# Reshaping a minibinder against a DUF1905 protein

A phenylalanine sits on a helix of our target, offering an aromatic ring in a site rich in lysine and arginine. That target is a DUF1905 domain-containing protein from a Saprospiraceae bacterium, and we approach it with a 65-residue minibinder.

Target sequence: MAFSFKGEISKFETGLWSFHIIVPQDIVVELTRDCKKRVMCRINEYESFHAGFMPDGKGNSFIKLNKERMKNFQLELGMEVNVILEKDHSKYGMAMPEEFEEVLGQDIDGASFFEKLTDGKKRSLIYAVSIVKNSDKRITKALIILDHLKANEGKLDFRALNQAFKEGNKWV

Starting binder: NDSENELKALLFMVLTEAAEELGPAYEGDFDPDASLDEWLAAYEYVKEKFGYSNEYMDEFLRRLQ

Modelled complex:
Amino acid sequence: MAFSFKGEISKFETGLWSFHIIVPQDIVVELTRDCKKRVMCRINEYESFHAGFMPDGKGNSFIKLNKERMKNFQLELGMEVNVILEKDHSKYGMAMPEEFEEVLGQDIDGASFFEKLTDGKKRSLIYAVSIVKNSDKRITKALIILDHLKANEGKLDFRALNQAFKEGNKWV
Amino acid sequence: NDSENELKALLFMVLTEAAEELGPAYEGDFDPDASLDEWLAAYEYVKEKFGYSNEYMDEFLRRLQ
């Protein structure tokens, strides 16, 4: 079920200075009935993207817009836009690289540790793989992540993990 | 570029940890499509507002200067 509304591109005065769109509360209520805040967002005729509802501390909820999206969607402060929101039914709330999915499928113990992570930690690791353009390097990075989780009892150690990434890159 | 992407990935992991440790005080849900400048600003924000820092992240950033 998709909801549409006319939103306005706004910008916060304090805190993290970012562009955003305030979402009507009735739409927020409908899309958060399961206590989850992940949605798919479409602005005007542009491609949909993964987003999340954020509280503004004044009783409103908003969707954040980054600089690249502002540029690519040709958005400006004060602009009125058509917004379509629907539930994000993806497993992780972001695109999972095919390579990471394959590695998870081949390593039952590693996958078990990965799936026990918080949703935020899962997304951070998915991101780390997804930004690598070379498919073989994405596979290598995913393997390193799962080996790290297995060796570290499911805990992330940023220093050890980043060092392992650097050592893995020496062979490619 | 690979260096920029490495830094963004590390910042994403560190800021995720910050959001989990700070709980309701910090409403962090970081956009994977954000620019490096936005990620760096988010890290400086958690340091200044909450006194949260990560020793490895700070060491990493110093070496890039």
């Amino acid at each position: 079920m998709a909801f549409s509304f006319k939103g306005e591109i706004s910008k916060f005065e304090t805190g993290l200075w970012s562009f955003h769109i305030i979402v009507p509360q009735d739409i927020v209520v409908e899309l958060t009935r399961d206590c989850k805040k992940r949605v798919m967002c479409r602005i005007n005729e542009y491609e949909s993207f993964h987003a999340g509802f954020m509280p503004d501390g004044k009783g409103n909820s908003f969707i954040k817009l980054n600089k690249e999206r502002m540029k690519n969607f040709q958005l400006e402060l004060g602009m009125e836009v058509n917004v379509i929101l629907e539930k994000d039914h993806s497993k992780y709330g972001m695109a999972m690289p095919e390579e990471f999915e394959e590695v998870l499928g081949q390593d039952i113990d590693g996958a078990s540790f990965f799936e026990k992570l918080t949703d935020g930690k899962k997304r951070s690791l998915i991101y780390a793989v997804s930004i690598v353009k070379n498919s073989d390097k994405r596979i290598t990075k995913a393997l390193i992540i799962l080996d790290h989780l297995k060796a570290n009892e499911g805990k992330l150690d940023f220093r050890a993990l980043n060092q392992a990434f650097k050592e893995g890159n020496k062979w490619v | 570029n690979d260096s920029e992407n490495e830094l963004k990935a590390l910042l994403f992991m560190v800021l995720t940890e910050a959001a989990e440790e700070l709980g309701p005080a910090y409403e962090g849900d970081f956009d994977p499509d954000a620019s490096l400048d936005e990620w760096l600003a988010a890290y400086e924000y958690v340091k200044e507002k909450f006194g949260y820092s990560n020793e490895y992240m700070d060491e990493f950033l110093r070496r890039l200067q």

Structures and outcomes here are computed, not measured: each effect comes from comparing how predicted interfaces are rated.

The phenylalanine is Phe158. The binder's first helix lies against it and along the target helix bearing Lys121 and Tyr127, while the following loop reaches toward the target's Arg38, Met54 and Lys64. Every mutation is in the binder, and each candidate is compared with the template, the best design so far.

## 1. Positions 9, 20 and 45

We begin with alanine 9 to leucine, glutamate 20 to tryptophan and tyrosine 45 to phenylalanine. This candidate ranks far worse.

It cannot be placed reliably on the target. In the template, Ala9 rests against the target's Tyr127 and Ala128, Glu20 pairs with its Lys121, and Tyr45 touches its Leu16. Crowding or the lost charge could be responsible.

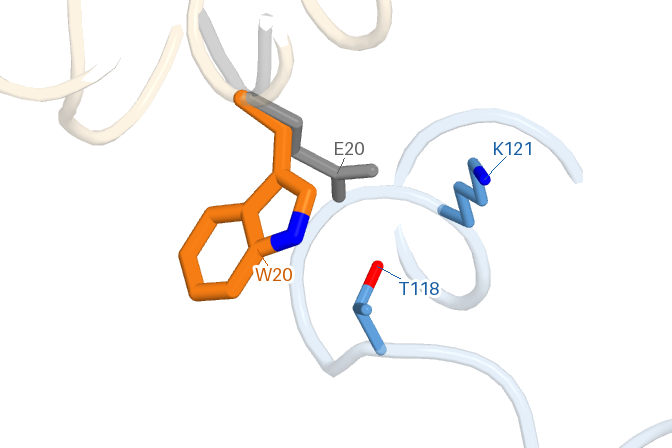
Glutamate 20 to tryptophan, overlaid on the template's pose, with the old side chain gray, the new one orange and target Thr118 and Lys121 blue. In every panel, a dashed line is a polar contact in that particular model; the text goes by what most predictions agree on, which may be fewer bonds.

## 2. Positions 8, 32 and 38

Next come lysine 8 to glutamate, proline 32 to lysine and glutamate 38 to leucine, together predicted to be severely damaging.

Again, no dependable pose emerges. The template's Lys8 and Pro32 both lean on target Tyr127, and its Glu38 hydrogen-bonds to the backbone of target Lys67. Removing proline may also loosen the loop, but we cannot separate these effects.

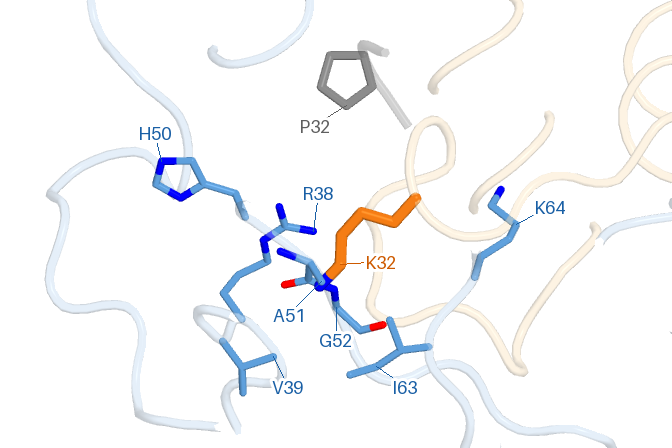
Proline 32 to lysine, overlaid on the template's pose, with target residues including Arg38, His50 and Lys64.

## 3. Positions 30, 38 and 45

Combining phenylalanine 30 to tyrosine, glutamate 38 to asparagine and tyrosine 45 to histidine is computed to be unfavorable.

Asn38, in the second helix, finds hydrogen bonds to target Leu16 and Ser18, but neither Tyr30 nor His45 holds a lasting contact. The binder's loop also loses polar links to target Arg38, Lys64 and Asn66, which may outweigh the gain.

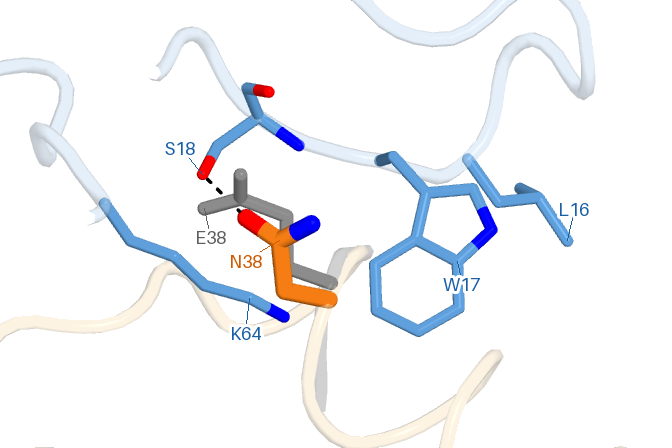
Glutamate 38 to asparagine, with the template overlaid on the new pose, beside target Leu16, Trp17, Ser18 and Lys64.

## 4. Position 14

For valine 14 to glutamate, the predicted effect is strongly negative.

Val14, on the first helix, sits against target Phe158; with glutamate there, the binder has no convincing placement. The likely reason is that a carboxylate is costly to shield from water against a nonpolar ring.

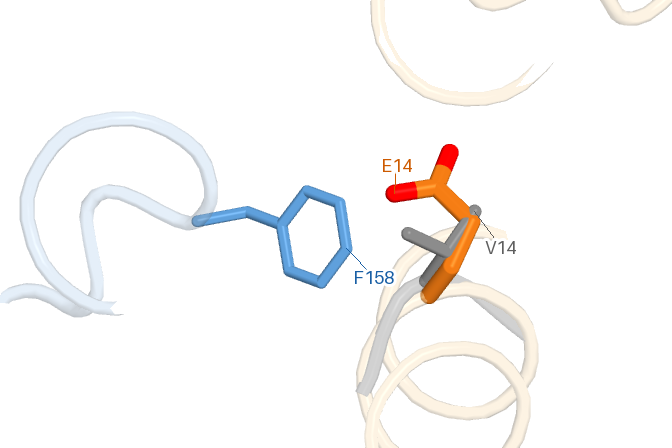
Valine 14 to glutamate, beside target Phe158.

## 5. Positions 6, 12 and 38

This candidate carries glutamate 6 to aspartate, phenylalanine 12 to tryptophan and glutamate 38 to lysine, and it ranks much lower.

Its pose is too uncertain to read. The template's Glu6 hydrogen-bonds to target Asn162, and its Phe12 nestles among target Arg123, Ser124 and Tyr127. Shorter reach, a larger ring or added positive charge might each disturb the fit.

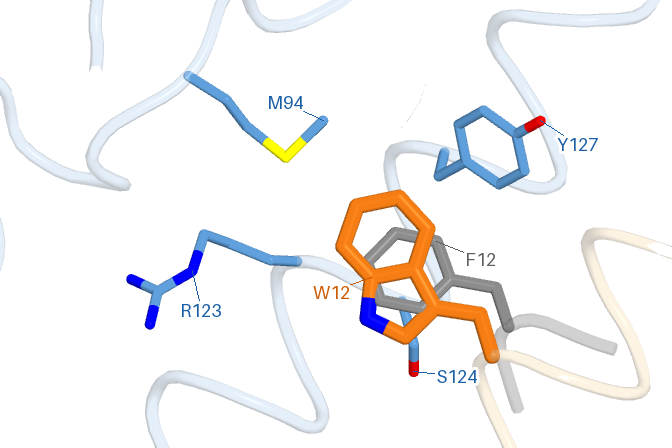
Phenylalanine 12 to tryptophan, among target Met94, Arg123, Ser124 and Tyr127.

## 6. Positions 9, 27 and 40

Now take alanine 9 to valine, glutamate 27 to serine and leucine 40 to isoleucine. The set is computed to be favorable, and all three enter the template.

Val9 keeps alanine's contacts with target Tyr127 and Ala128, perhaps filling the space better. In the loop, position 27 trades contact with target Pro55 for a hydrogen bond to Lys37, while Ile40 stays off the interface. Elsewhere, binder Glu38 gains a salt bridge to target Lys64, and binder Asp31 loses one to Arg69. No single mutation can claim the credit.

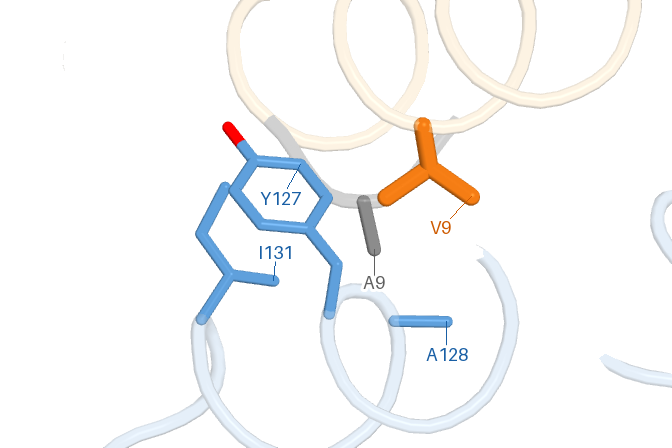
Alanine 9 to valine, beside target Tyr127, Ala128 and Ile131.

## 7. Positions 13, 29 and 56

With methionine 13 to tyrosine, aspartate 29 to threonine and tyrosine 56 to tryptophan, the candidate ranks worse.

Both new rings touch target Phe158, but the pose shifts, and the binder's Val14 and Glu17 lose contact with it. Thr29 also gives up aspartate's salt bridge to target Arg123. Extra bulk may be displacing the first helix.

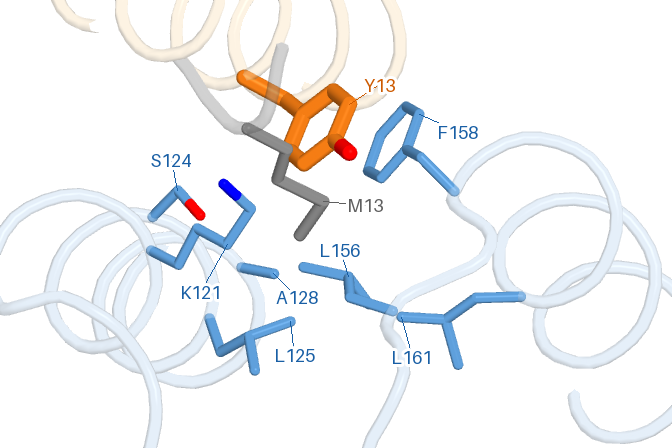
Methionine 13 to tyrosine, with target residues including Ser124, Leu156 and Phe158.

## 8. Position 38

Glutamate 38 to tyrosine is predicted to be tolerated, ranking about level, so the template stays.

Glutamate hydrogen-bonds to target Ser18 and pairs with Lys64; tyrosine instead lies against target Trp17. Aromatic contact seems to compensate for the lost polar bonds.

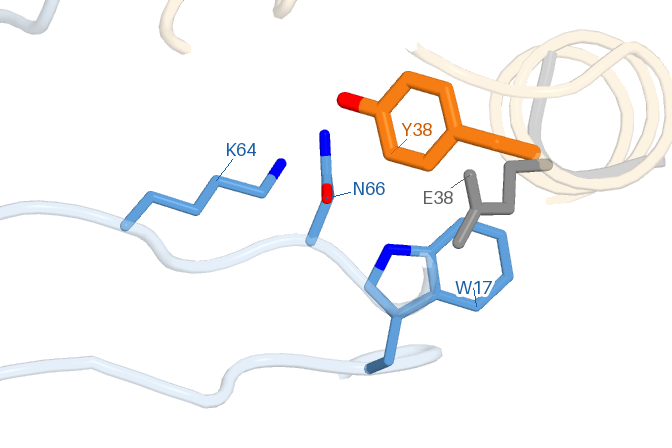
Glutamate 38 to tyrosine, with the template overlaid on the new pose, near target Trp17, Lys64 and Asn66.

## 9. Positions 28, 34, 39 and 45

Here we have glycine 28 to glutamine, alanine 34 to tryptophan, tryptophan 39 to phenylalanine and tyrosine 45 to glutamate. The combination is predicted to be advantageous and becomes the template.

In the loop, Ala34 only grazes target Lys64, whereas Trp34 spreads across Trp17, Met54 and Lys64. Gln28 also reaches target Met54. Position 39 remains marginal to the interface and position 45 outside it. The added loop packing is a plausible explanation, although no candidate isolates it.

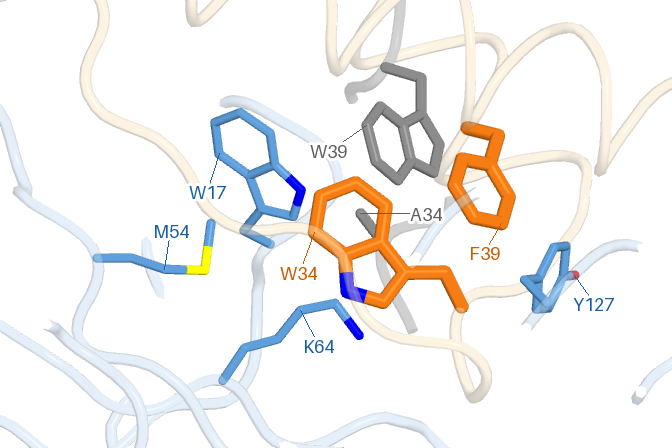
Alanine 34 to tryptophan and tryptophan 39 to phenylalanine, with target Trp17, Met54, Lys64 and Tyr127.

## 10. Position 49

For lysine 49 to arginine, the predicted effect is neutral, and we keep lysine.

This second-helix position makes no persistent target contact with either side chain, and its charge is unchanged.

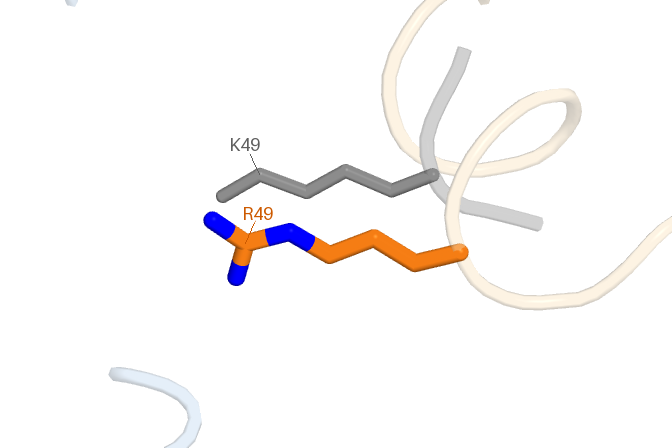
Lysine 49 to arginine, with no target residue near enough to draw.

## 11. Position 20

Glutamate 20 to arginine ranks lower than the template.

Glutamate, on the first helix, hydrogen-bonds to target Thr118 and forms a salt bridge with Lys121. Arginine loses both and brings its positive charge close to that lysine, probably turning attraction into repulsion.

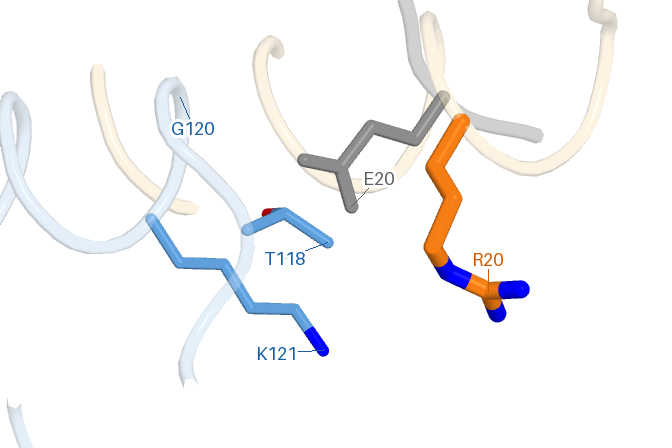
Glutamate 20 to arginine, near target Thr118, Gly120 and Lys121.

## 12. Position 9

Valine 9 to phenylalanine is computed to be highly unfavorable.

The ring still touches target Ala128 and reaches Phe165, but gives up valine's contact with Tyr127. Since alanine and valine both fit, and leucine appears only in a poorly ranked candidate, we can infer limited room between these helices.

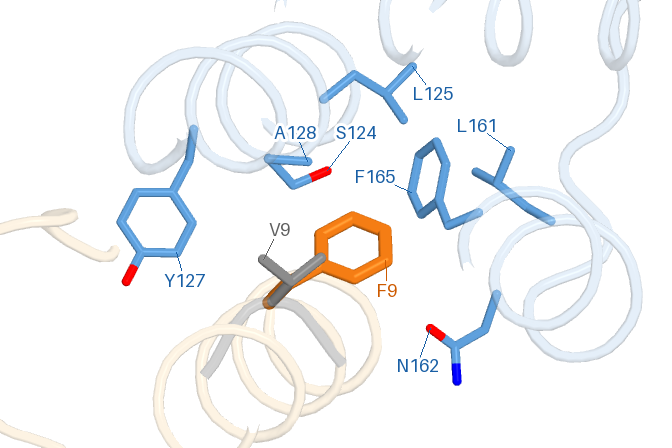
Valine 9 to phenylalanine, with target residues including Tyr127, Ala128 and Phe165.

## 13. Positions 6, 27, 29 and 60

Consider glutamate 6 to arginine, serine 27 to asparagine, aspartate 29 to asparagine and phenylalanine 60 to tyrosine. Their predicted effect is negative.

Arg6 still touches target Lys166 but cannot form glutamate's salt bridge. Asn27 loses the hydrogen bond to target Lys37, and Asn29 the pairing with target Arg123; position 60 remains peripheral. Removing acids opposite basic residues probably contributes.

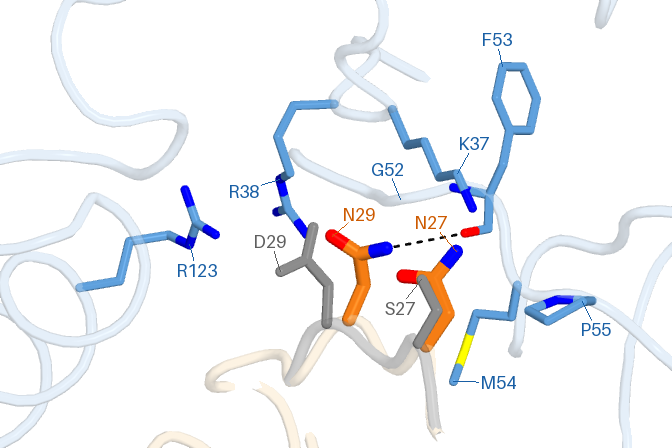
Aspartate 29 to asparagine and serine 27 to asparagine, with target residues including Lys37, Arg38 and Arg123.

## 14. Position 16

Threonine 16 to serine ranks higher and is carried forward.

Both side chains lie against target Gly120 and Lys121, but serine adds a hydrogen bond to the glycine's backbone. Dropping the methyl group may let the hydroxyl settle into position. Further along the first helix, binder Lys8 gains a hydrogen bond to target Tyr127, although binder Glu20 loses one to Thr118.

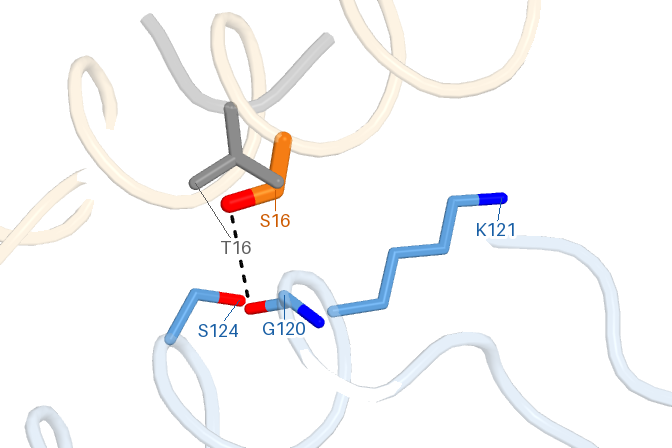
Threonine 16 to serine, beside target Gly120, Lys121 and Ser124.

## 15. Position 29

Aspartate 29 to glutamate ranks about the same, leaving the template unchanged.

Aspartate pairs with target Arg38 and Arg123; glutamate keeps the Arg123 bridge and rests against Lys37. Charge appears to matter more than length here, consistent with the lower-ranked candidates carrying threonine or asparagine.

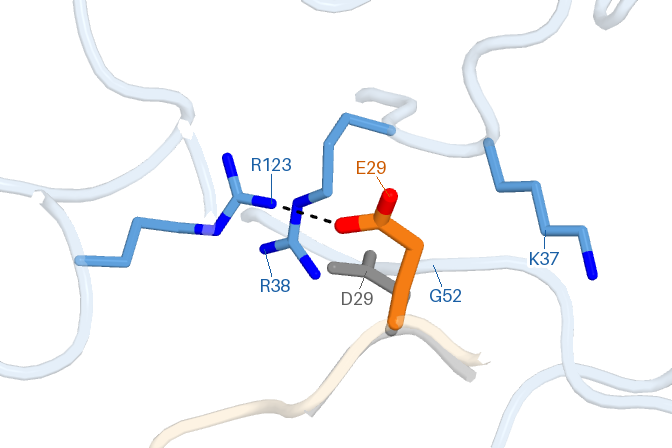
Aspartate 29 to glutamate, among target Lys37, Arg38, Gly52 and Arg123.

## 16. Positions 20, 31 and 38

Together, glutamate 20 to asparagine, aspartate 31 to tryptophan and glutamate 38 to tyrosine are predicted to be very damaging.

No trustworthy pose results. In the template, these acids pair with target Lys121, Arg38 and Lys64, respectively. Because Tyr38 alone is tolerated on an earlier template, suspicion falls on the other mutations or on the combined loss of charge.

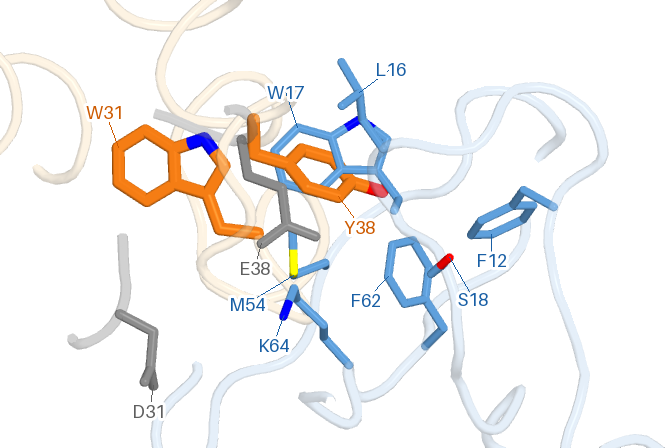
Glutamate 38 to tyrosine and aspartate 31 to tryptophan, overlaid on the template's pose, with target residues including Trp17, Met54 and Lys64.

## What this target wants

The best design is candidate 14, which also carries the mutations of candidates 6 and 9. It ranks far better than the start, and its interface is predicted with confidence.

Final binder: NDSENELKVLLFMVLSEAAEELGPAYSQDFDPDWSLDEFIAAYEEVKEKFGYSNEYMDEFLRRLQ

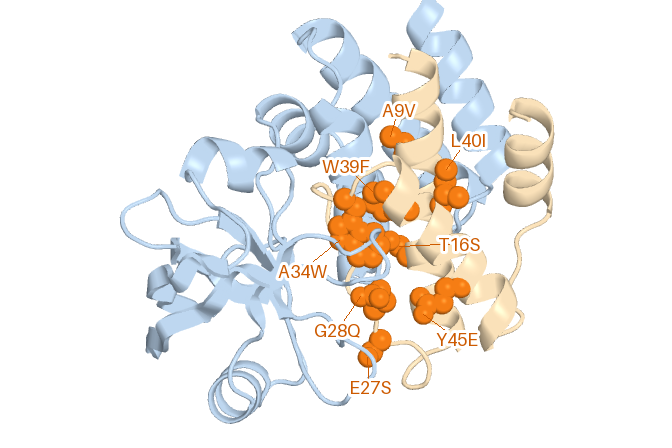
The final complex, with the target pale blue, the binder pale orange and side chains that differ from the start as orange spheres.

The predictions favor a closely fitted first helix. The binder's Leu10, Met13 and Val14, helped by Tyr56 from the third helix, gather around target Phe158, while its Val9 and Phe12 meet target Tyr127. Position 9 does best small and nonpolar, and position 16 with a serine that reaches the backbone of target Gly120.

Around that core, they favor acids facing the target's basic residues: binder Glu20 opposite Lys121 and, on less direct evidence, Glu6 opposite Lys166, Asp31 opposite Arg38 and either acid at 29 opposite Arg123. A large aromatic at 34, covering target Trp17 and Met54, looks useful, though it is tested only alongside other mutations. Position 38 accepts glutamate or tyrosine.

They argue against a bulky ring at 9, a carboxylate at 14, a positive charge at 20 and, more tentatively, removing several interface acids at once.